Engineer: The target is the transposon-encoded protein TnpV from Eubacterium uniforme, possibly just one domain of it, and the binder is a nanobody. Here are the two chains.

Target sequence: MGQVGKYGLLWLNYMKENHKERYRLLWRIGRLYKVACQVHEEAWEMLDEIMEKRLAKHLPEDPSSTMKMWRLREEAKQIGEEMVLRDVVYRSR

Starting nanobody: EVQLVESGGGLVQPGGSLRLSCAASDYISSILAMGWYRQAPGKGREFVAAIDIIDFIDYADSVKGRFTISRDNSKNTVYLQMNSLRAEDTAVYYCAALRLDGYIREYWGQGTQVTVSS

Folding the sequences together gives this model.
């Protein structure tokens, strides 16, 4: 819920390294950490959606293979996270 | 509940130095930032310095170059090194912390007096 989280911390570091004056502004007006929490929520929601769609599209007819299901989940997570970092996390706000 | 304990205040002559410390109760991983505010008699509380969870540091313009904020490795204690003290630095110095606990909350210490006088 109201947490900075993994993606919020990544966004904070991205802003500090690439948009330091914007970081300072948001910090001074008391919005920085609220935005970080929003980034985490948006990133998580997008990742969940990507994971759901990819698993549904590639779900094998025989789910008895736990190894195939594990590999599908790991692949979907890796692809989804790359998209989330690009589209949600590594952006100025 | 976070409790903040300040120490290191006192009486010092102009040009002197003091070091303030602020320890937060126990290891609190949800602290977003810690820092210092001050309040002179008859004035509002003003920002002095702060350090956040990714080590971003900010100072009020009036103390830049004279004050240095730092944090120990456990991140539950912050220090304010105050050099080249001036009469206008006389104030009660309060430690403050921002913590995320469902929402962002401010916590304040009881304050420590710093007096710069000859």

Which surfaces meet?

Analyst: Every structure and every ranking here is computed from modelled complexes, not measured. Residues are numbered sequentially along each chain. On the target, the site is mostly helical, running from L9 to C37, with the loop residues M1 to V4 beside it. It mixes greasy residues (L9, L12), aromatics (Y23, W27, Y33) and positive charges (K16, K20, R24, R28, K34).

The nanobody's CDR2 covers much of this. Its I53 packs against L9, I54 against L12, N13, K16 and Y23, and F56 against K16, Y23, R24 and W27. D52 hydrogen-bonds to Y23 and Y33, while D58 forms salt bridges with R24 and R28. A50 and framework F47 meet W27. L32 in CDR1 and L98 and I104 in CDR3 meet target Y33, and L100 in CDR3 meets Q3.

Engineer: The starting design is the template, then. The first round is L32→I plus D52→E plus F56→L plus Y59→F. Y59, in CDR2, only grazes R28. What happens?

Analyst: It ranks far worse, and the template stays. The model no longer settles on a confident placement, so no new contacts can be read. These are conservative swaps, which may mean the site tolerates little change in side-chain shape, but four mutations together cannot be separated.

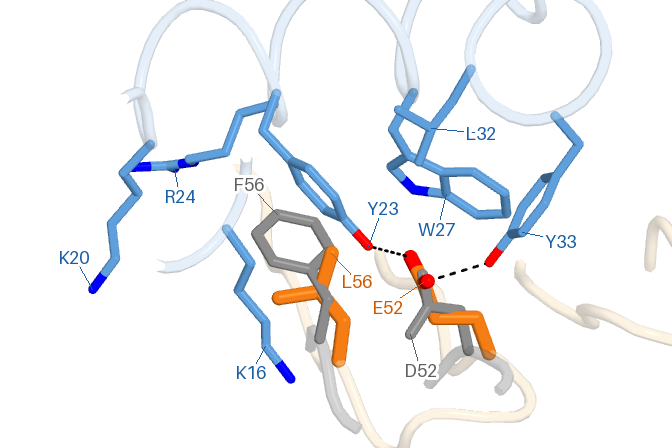
Close-up of D52→E and F56→L near target K16, K20, Y23, R24, W27, L32 and Y33, with the old side chains gray, the new ones orange and the target's residues blue. The close-ups each come from a single predicted structure, whose polar contacts are dashed; the description keeps to bonds found in a majority of the models.

Engineer: Now I54→M plus D55→N plus F56→L plus Y59→P, all in CDR2. I54 also holds K16 through a backbone hydrogen bond, and D55 sits lightly against K16.

Analyst: This too ranks far worse, without a dependable pose, so the template is unchanged. Proline restricts the backbone, which may disturb the loop, though any of the four could be responsible.

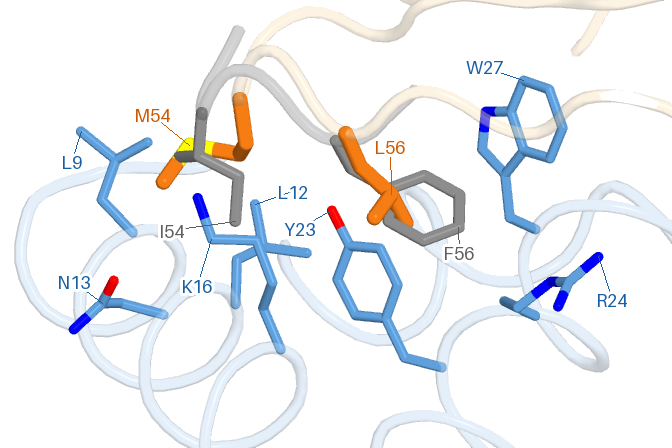
Close-up of I54→M and F56→L with target L9, L12, N13, K16, Y23, R24 and W27.

Engineer: What about A33→E plus D55→N plus Y59→L plus G102→H? A33 in CDR1 brushes target Y33, and G102 in CDR3 brushes G2.

Analyst: The outcome is far worse in rank, and the interface can't be placed with confidence. The template holds. A charged glutamate beside an aromatic ring may be a poor replacement for small alanine, but the round doesn't isolate it.

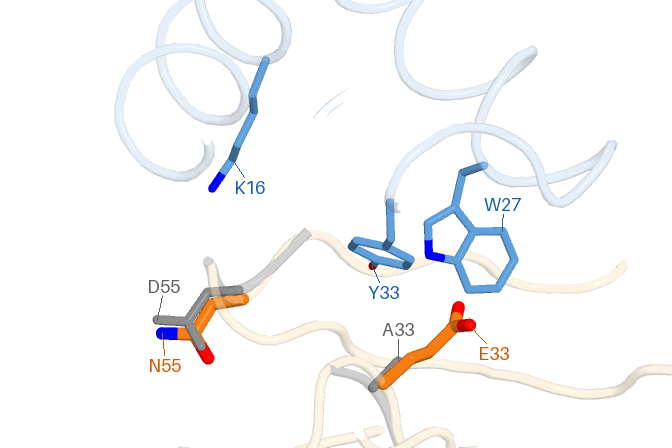
Close-up of A33→E and D55→N, the variant laid onto the earlier design's pose, with target K16, W27 and Y33.

Engineer: The next round is I54→V plus D58→E plus Y103→D. Y103, in CDR3, has no lasting contact with the target.

Analyst: This one ranks better and becomes the template. V54 keeps L12, N13, Y23 and the backbone hydrogen bond to K16, but loses its packing on K16. E58 keeps both salt bridges and adds packing on R24 and W27. D103 lightly meets M1, which I104 now packs against. An acid facing two arginines is a sensible charge match, though the gain belongs to the trio.

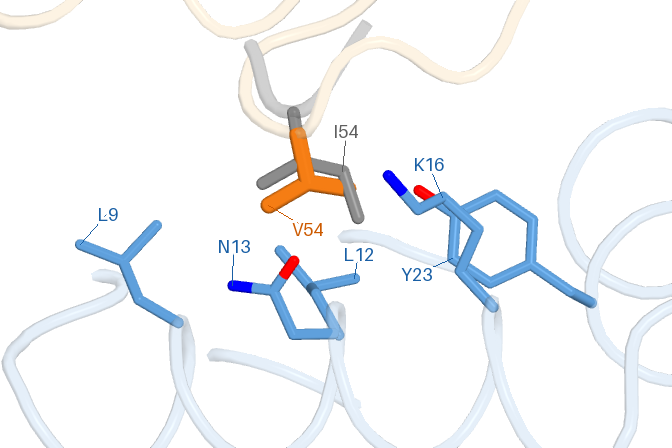
Close-up of I54→V with target L9, L12, N13, K16 and Y23.

Engineer: On that template, A50→M alone. A50 packs against W27.

Analyst: It ranks better, so M50 is carried forward. M50 still packs on W27, while neighbouring F56 trades its W27 contact for K20. The contacts give no clear cause for the gain.

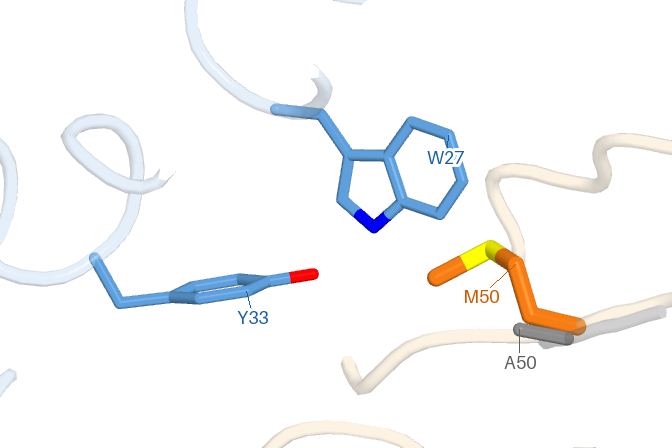
Close-up of A50→M with target W27 and Y33.

Engineer: Then A33→F plus V54→N plus L100→M plus D103→V. L100 now touches M1 as well as Q3.

Analyst: That combination ranks far worse and yields no trustworthy pose; the template stays. Polar asparagine is probably a weaker match than valine for L12, but the other three mutations may matter as much.

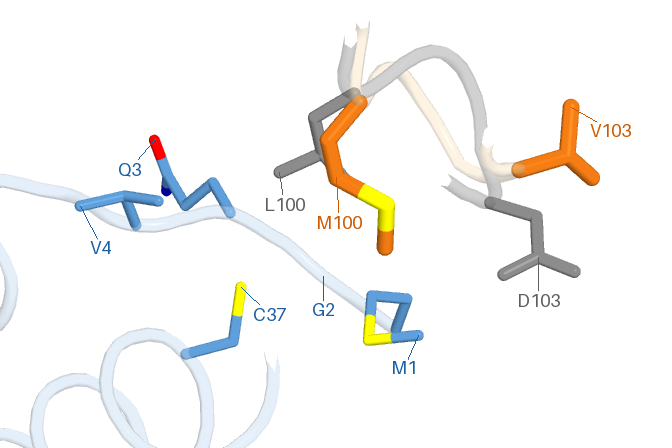
Close-up of L100→M and D103→V, the variant laid onto the earlier design's pose, with target M1, G2, Q3, V4 and C37.

Engineer: L100→F by itself?

Analyst: It ranks worse, and L100 is retained. F100 gives up M1, keeps Q3 and picks up G2 and C37. More partners do not bring a better rank here, and the contacts don't say why.

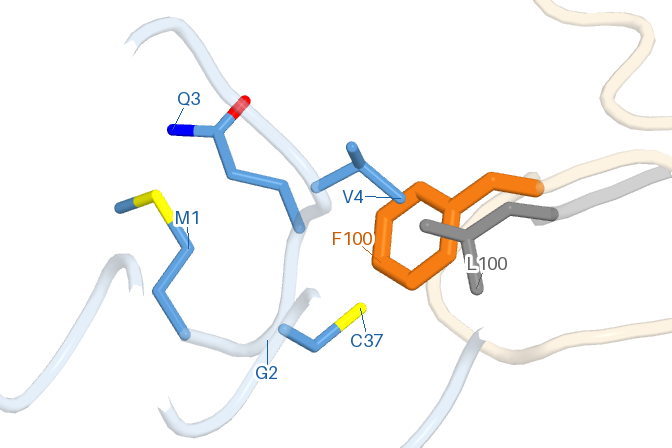
Close-up of L100→F with target M1, G2, Q3, V4 and C37.

Engineer: Consider D52→R plus V54→N plus D55→Q plus G102→A. D52 still bonds to Y23 and Y33, and G102 now skims M1.

Analyst: The predicted rank is far worse, with the pose lost and the template kept. R52 reverses a charge on a lysine- and arginine-rich site, a likely source of repulsion, though it isn't tested alone.

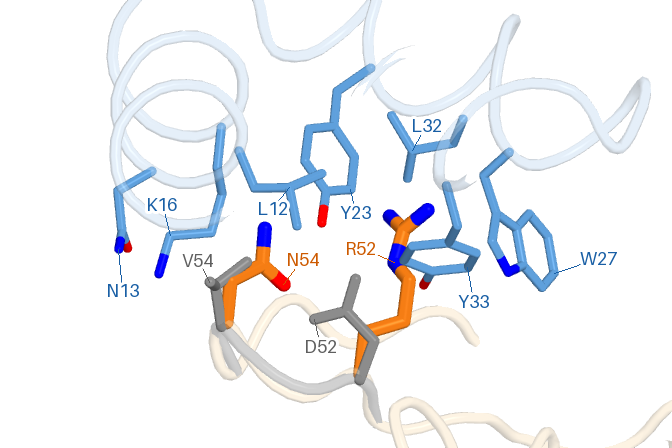
Close-up of D52→R and V54→N, the variant laid onto the earlier design's pose, with target L12, N13, K16, Y23, W27, L32 and Y33.

Engineer: And F56→D plus G102→V plus I104→Y? F56 packs on K16, K20, Y23 and R24, and I104 on M1 and Y33.

Analyst: Again the rank is far worse and the model finds no firm arrangement, so nothing carries over. Aspartate could attract the nearby positive charges, but it gives up the large aromatic surface of F56, which may cost more. The companion mutations keep that uncertain.

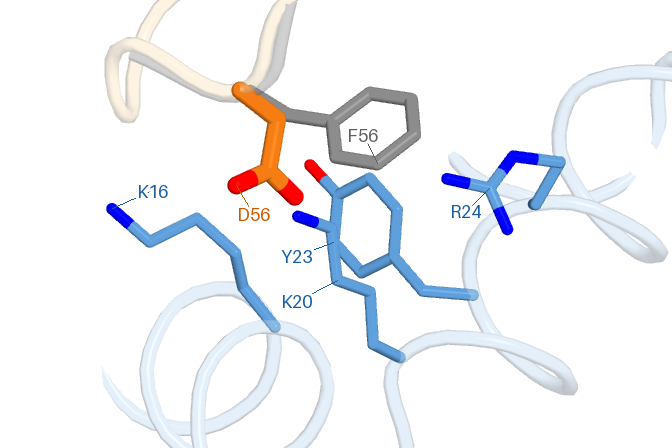
Close-up of F56→D, the variant laid onto the earlier design's pose, with target K16, K20, Y23 and R24.

Engineer: Does V54→I, a single return to the starting residue, change anything?

Analyst: Yes, it ranks worse, and V54 stays in the template. I54 regains packing on K16 and keeps everything V54 touches, while I104 gains K34. The contact list alone would suggest the opposite, so the cause is unclear.

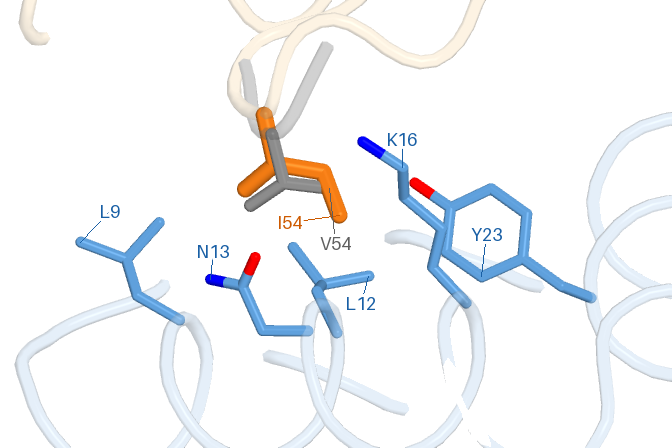
Close-up of V54→I with target L9, L12, N13, K16 and Y23.

Engineer: Next, I28→T plus S29→D in CDR1, with R99→L plus E106→R in CDR3. None of the four old residues holds the target.

Analyst: The set ranks better and becomes the template. None of the new residues holds the target either. I104 gains K34, but it did so in the previous round too, which ranked worse, so that contact is not a sufficient explanation. No single mutation can be credited.

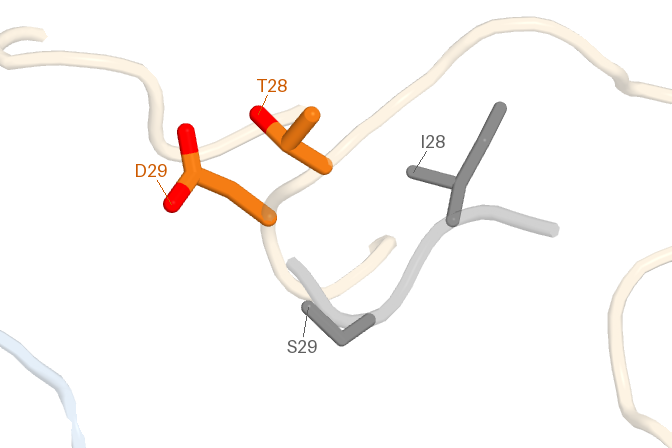
Close-up of I28→T and S29→D, the old binder laid onto the new pose, with no target residue close enough to be drawn.

Engineer: Now I53→M plus F56→L plus E58→D plus G102→R. I53 packs on L9; E58 packs on R24 and W27 and is salt-bridged to R24; G102 has no lasting contact.

Analyst: It ranks far worse, and the template stands. M53 reaches V4, L9, L12 and Y33, D58 bridges R24 and R28, and R102 just meets M1. L56 loses K20, perhaps because leucine is smaller than phenylalanine, but that is only one possible contributor.

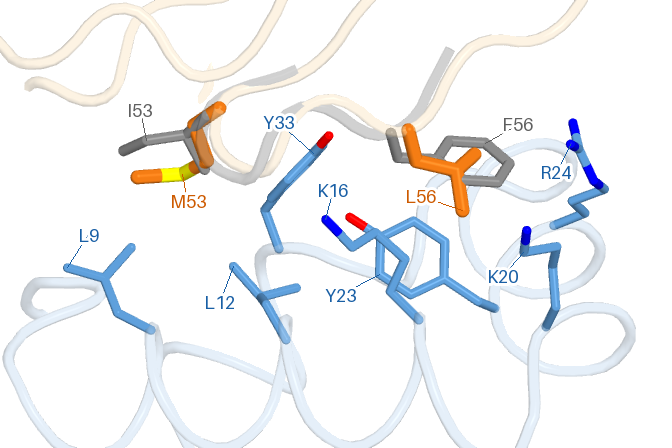
Close-up of F56→L and I53→M with target L9, L12, K16, K20, Y23, R24 and Y33.

Engineer: D52→L plus I53→L plus L98→P plus D103→G? L98 packs on Y33, and D103 has no settled contact now.

Analyst: Far worse in rank, with no reliable pose, so the template remains. A leucine side chain cannot replace the hydrogen bonds of D52, which may be part of the problem. The round doesn't separate that from the other changes.

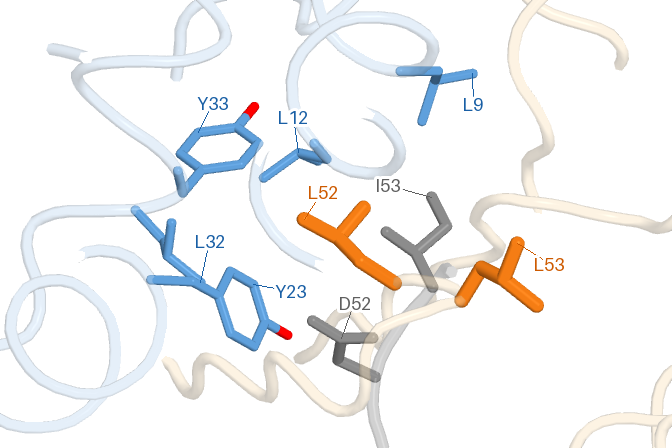
Close-up of D52→L and I53→L with target L9, L12, Y23, L32 and Y33.

Engineer: F56→S, alone this time.

Analyst: It ranks worse, and F56 stays. S56 keeps K16 and Y23 but drops K20 and R24. Serine is likely too small to cover the surface that phenylalanine does.

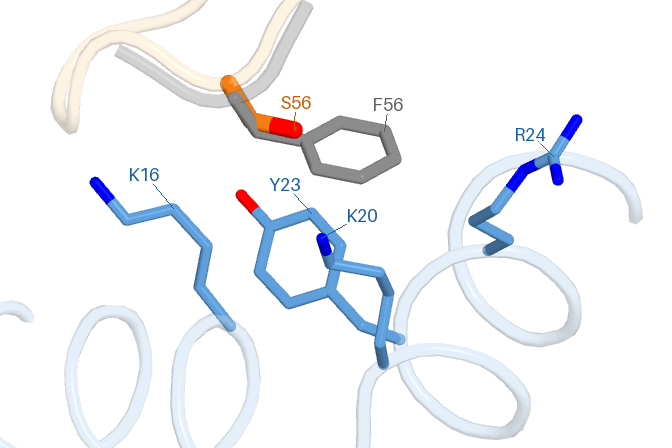
Close-up of F56→S with target K16, K20, Y23 and R24.

Engineer: What of D52→N plus V54→I plus D55→H plus L100→M? L100 currently packs on Q3 and C37.

Analyst: The group ranks far worse, its pose is unresolved, and the template doesn't move. N52 is close to aspartate in size but lacks its negative charge, which may matter near Y23 and Y33. V54→I ranks worse alone, but the larger drop can't be assigned.

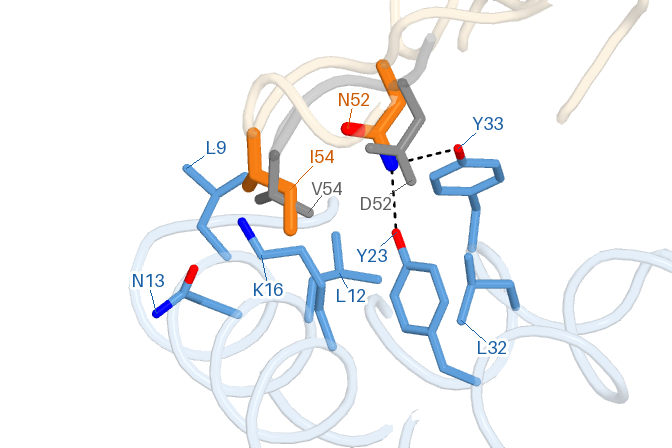
Close-up of V54→I and D52→N with target L9, L12, N13, K16, Y23, L32 and Y33.

Engineer: Try L32→I plus D52→E plus G102→F.

Analyst: This ranks far worse and leaves no interface to read with confidence; the template is kept. E52 retains the charge but is longer than aspartate, so length may matter there, unless the fault lies with I32 or F102.

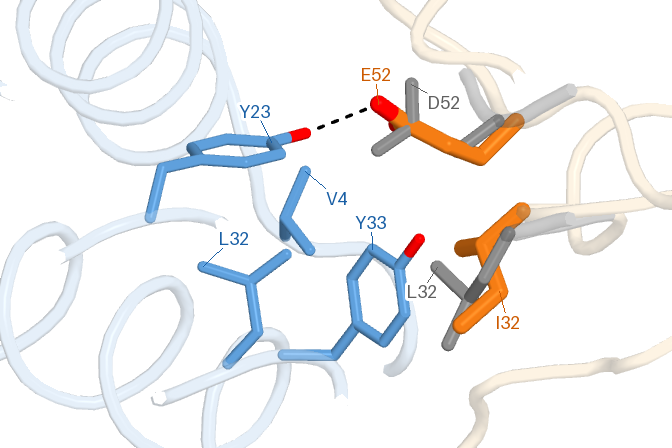
Close-up of D52→E and L32→I with target V4, Y23, L32 and Y33.

Engineer: And L32→P plus A33→Y plus F56→Y plus G102→D?

Analyst: It ranks far worse, so the template carries on. P32 still packs on target Y33, binder Y33 reaches W27, and D102 skims M1 and K34. Y56 holds Y23 and W27 but loses K16, K20 and R24. Elsewhere, F47 lets go of W27, E58 stops packing on R24, and L100 swaps Q3 for Y33. Tyrosine's added polarity may suit position 56 less well, but the whole interface shifts.

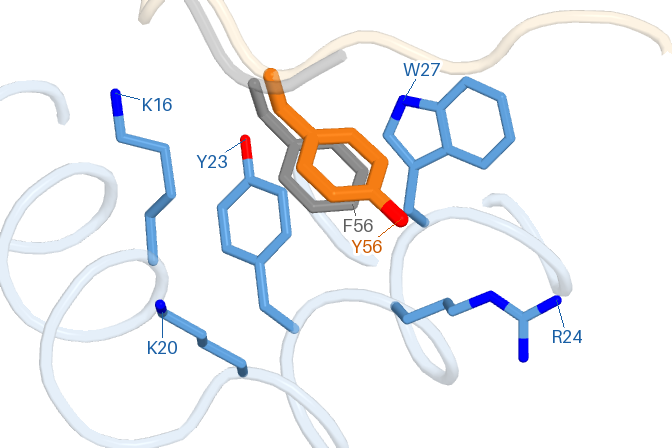
Close-up of F56→Y with target K16, K20, Y23, R24 and W27.

Engineer: M50→S on its own?

Analyst: It ranks about the same, and the template keeps M50. S50 hardly meets W27, so the packing lost there seems to matter little to the prediction.

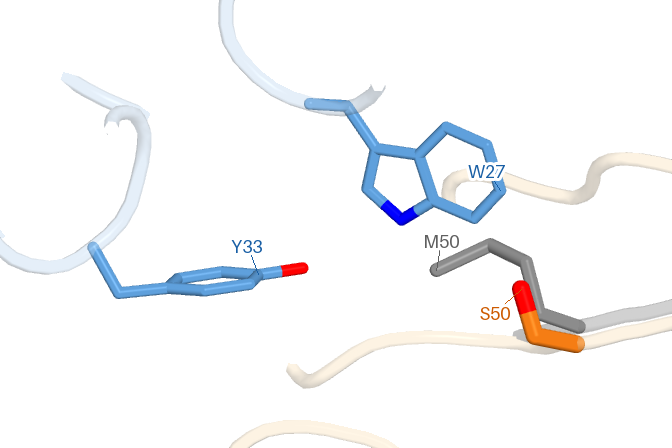
Close-up of M50→S with target W27 and Y33.

Engineer: Then M50→E plus E58→D plus L98→W.

Analyst: The rank is far worse, and the template is unchanged. E50 packs on W27 and hydrogen-bonds to it, and D58 keeps R24 and W27. W98, however, has no stable contact, so L98's packing on Y33 is gone. Tryptophan may be too bulky there, though the round doesn't prove it.

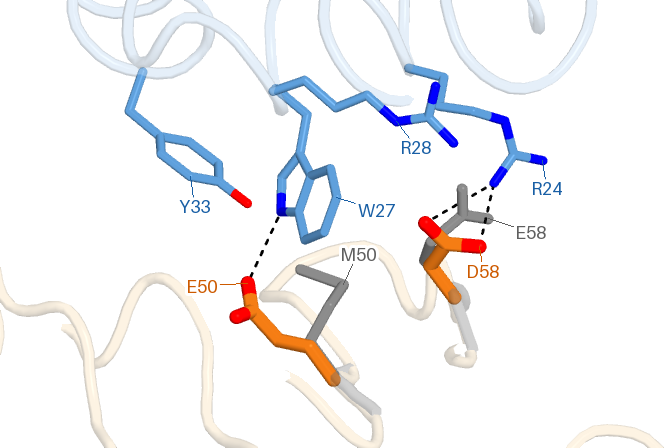
Close-up of E58→D and M50→E with target R24, W27, R28 and Y33.

Engineer: Which design comes out on top?

Analyst: The current template, which carries I28→T, S29→D, A50→M, I54→V, D58→E, R99→L, Y103→D and E106→R. It ranks far better than the start, with a confident predicted interface.

Best design: EVQLVESGGGLVQPGGSLRLSCAASDYTDSILAMGWYRQAPGKGREFVAMIDIVDFIEYADSVKGRFTISRDNSKNTVYLQMNSLRAEDTAVYYCAALLLDGDIRRYWGQGTQVTVSS

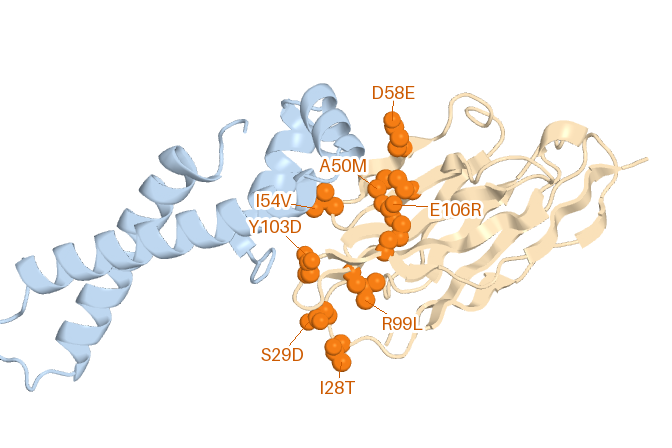
The whole final complex, target pale blue and binder pale orange, with the side chains that differ from the start as orange spheres.

Engineer: What does this target want from a binder?

Analyst: The predictions favor a CDR2 that is greasy at its centre and acidic at its flanks. The clearest evidence comes from single mutations. Position 56 favors phenylalanine across K16, K20, Y23 and R24, since serine alone ranks worse. Position 54 favors valine over isoleucine, and position 100 favors leucine over phenylalanine. Position 50 prefers methionine to alanine, yet serine ranks level with methionine, so size alone is no guide.

Other lessons are less certain because mutations came together. D52 looks worth keeping for Y23 and Y33: every round that replaces it ranks far worse, always with companions. An acid at 58 suits R24 and R28; glutamate is in the best design, but its edge over aspartate is never isolated. Leucines at 32 and 98 against Y33, and isoleucine at 53 against L9, also look safest left alone, as does a small residue at 33 and glycine at 102.

What to avoid, on these predictions, is shrinking F56, enlarging V54 or L100, or changing several contact residues at once. Nor is counting contacts enough: two single mutations gain partners and still rank worse, while one set away from the interface ranks better.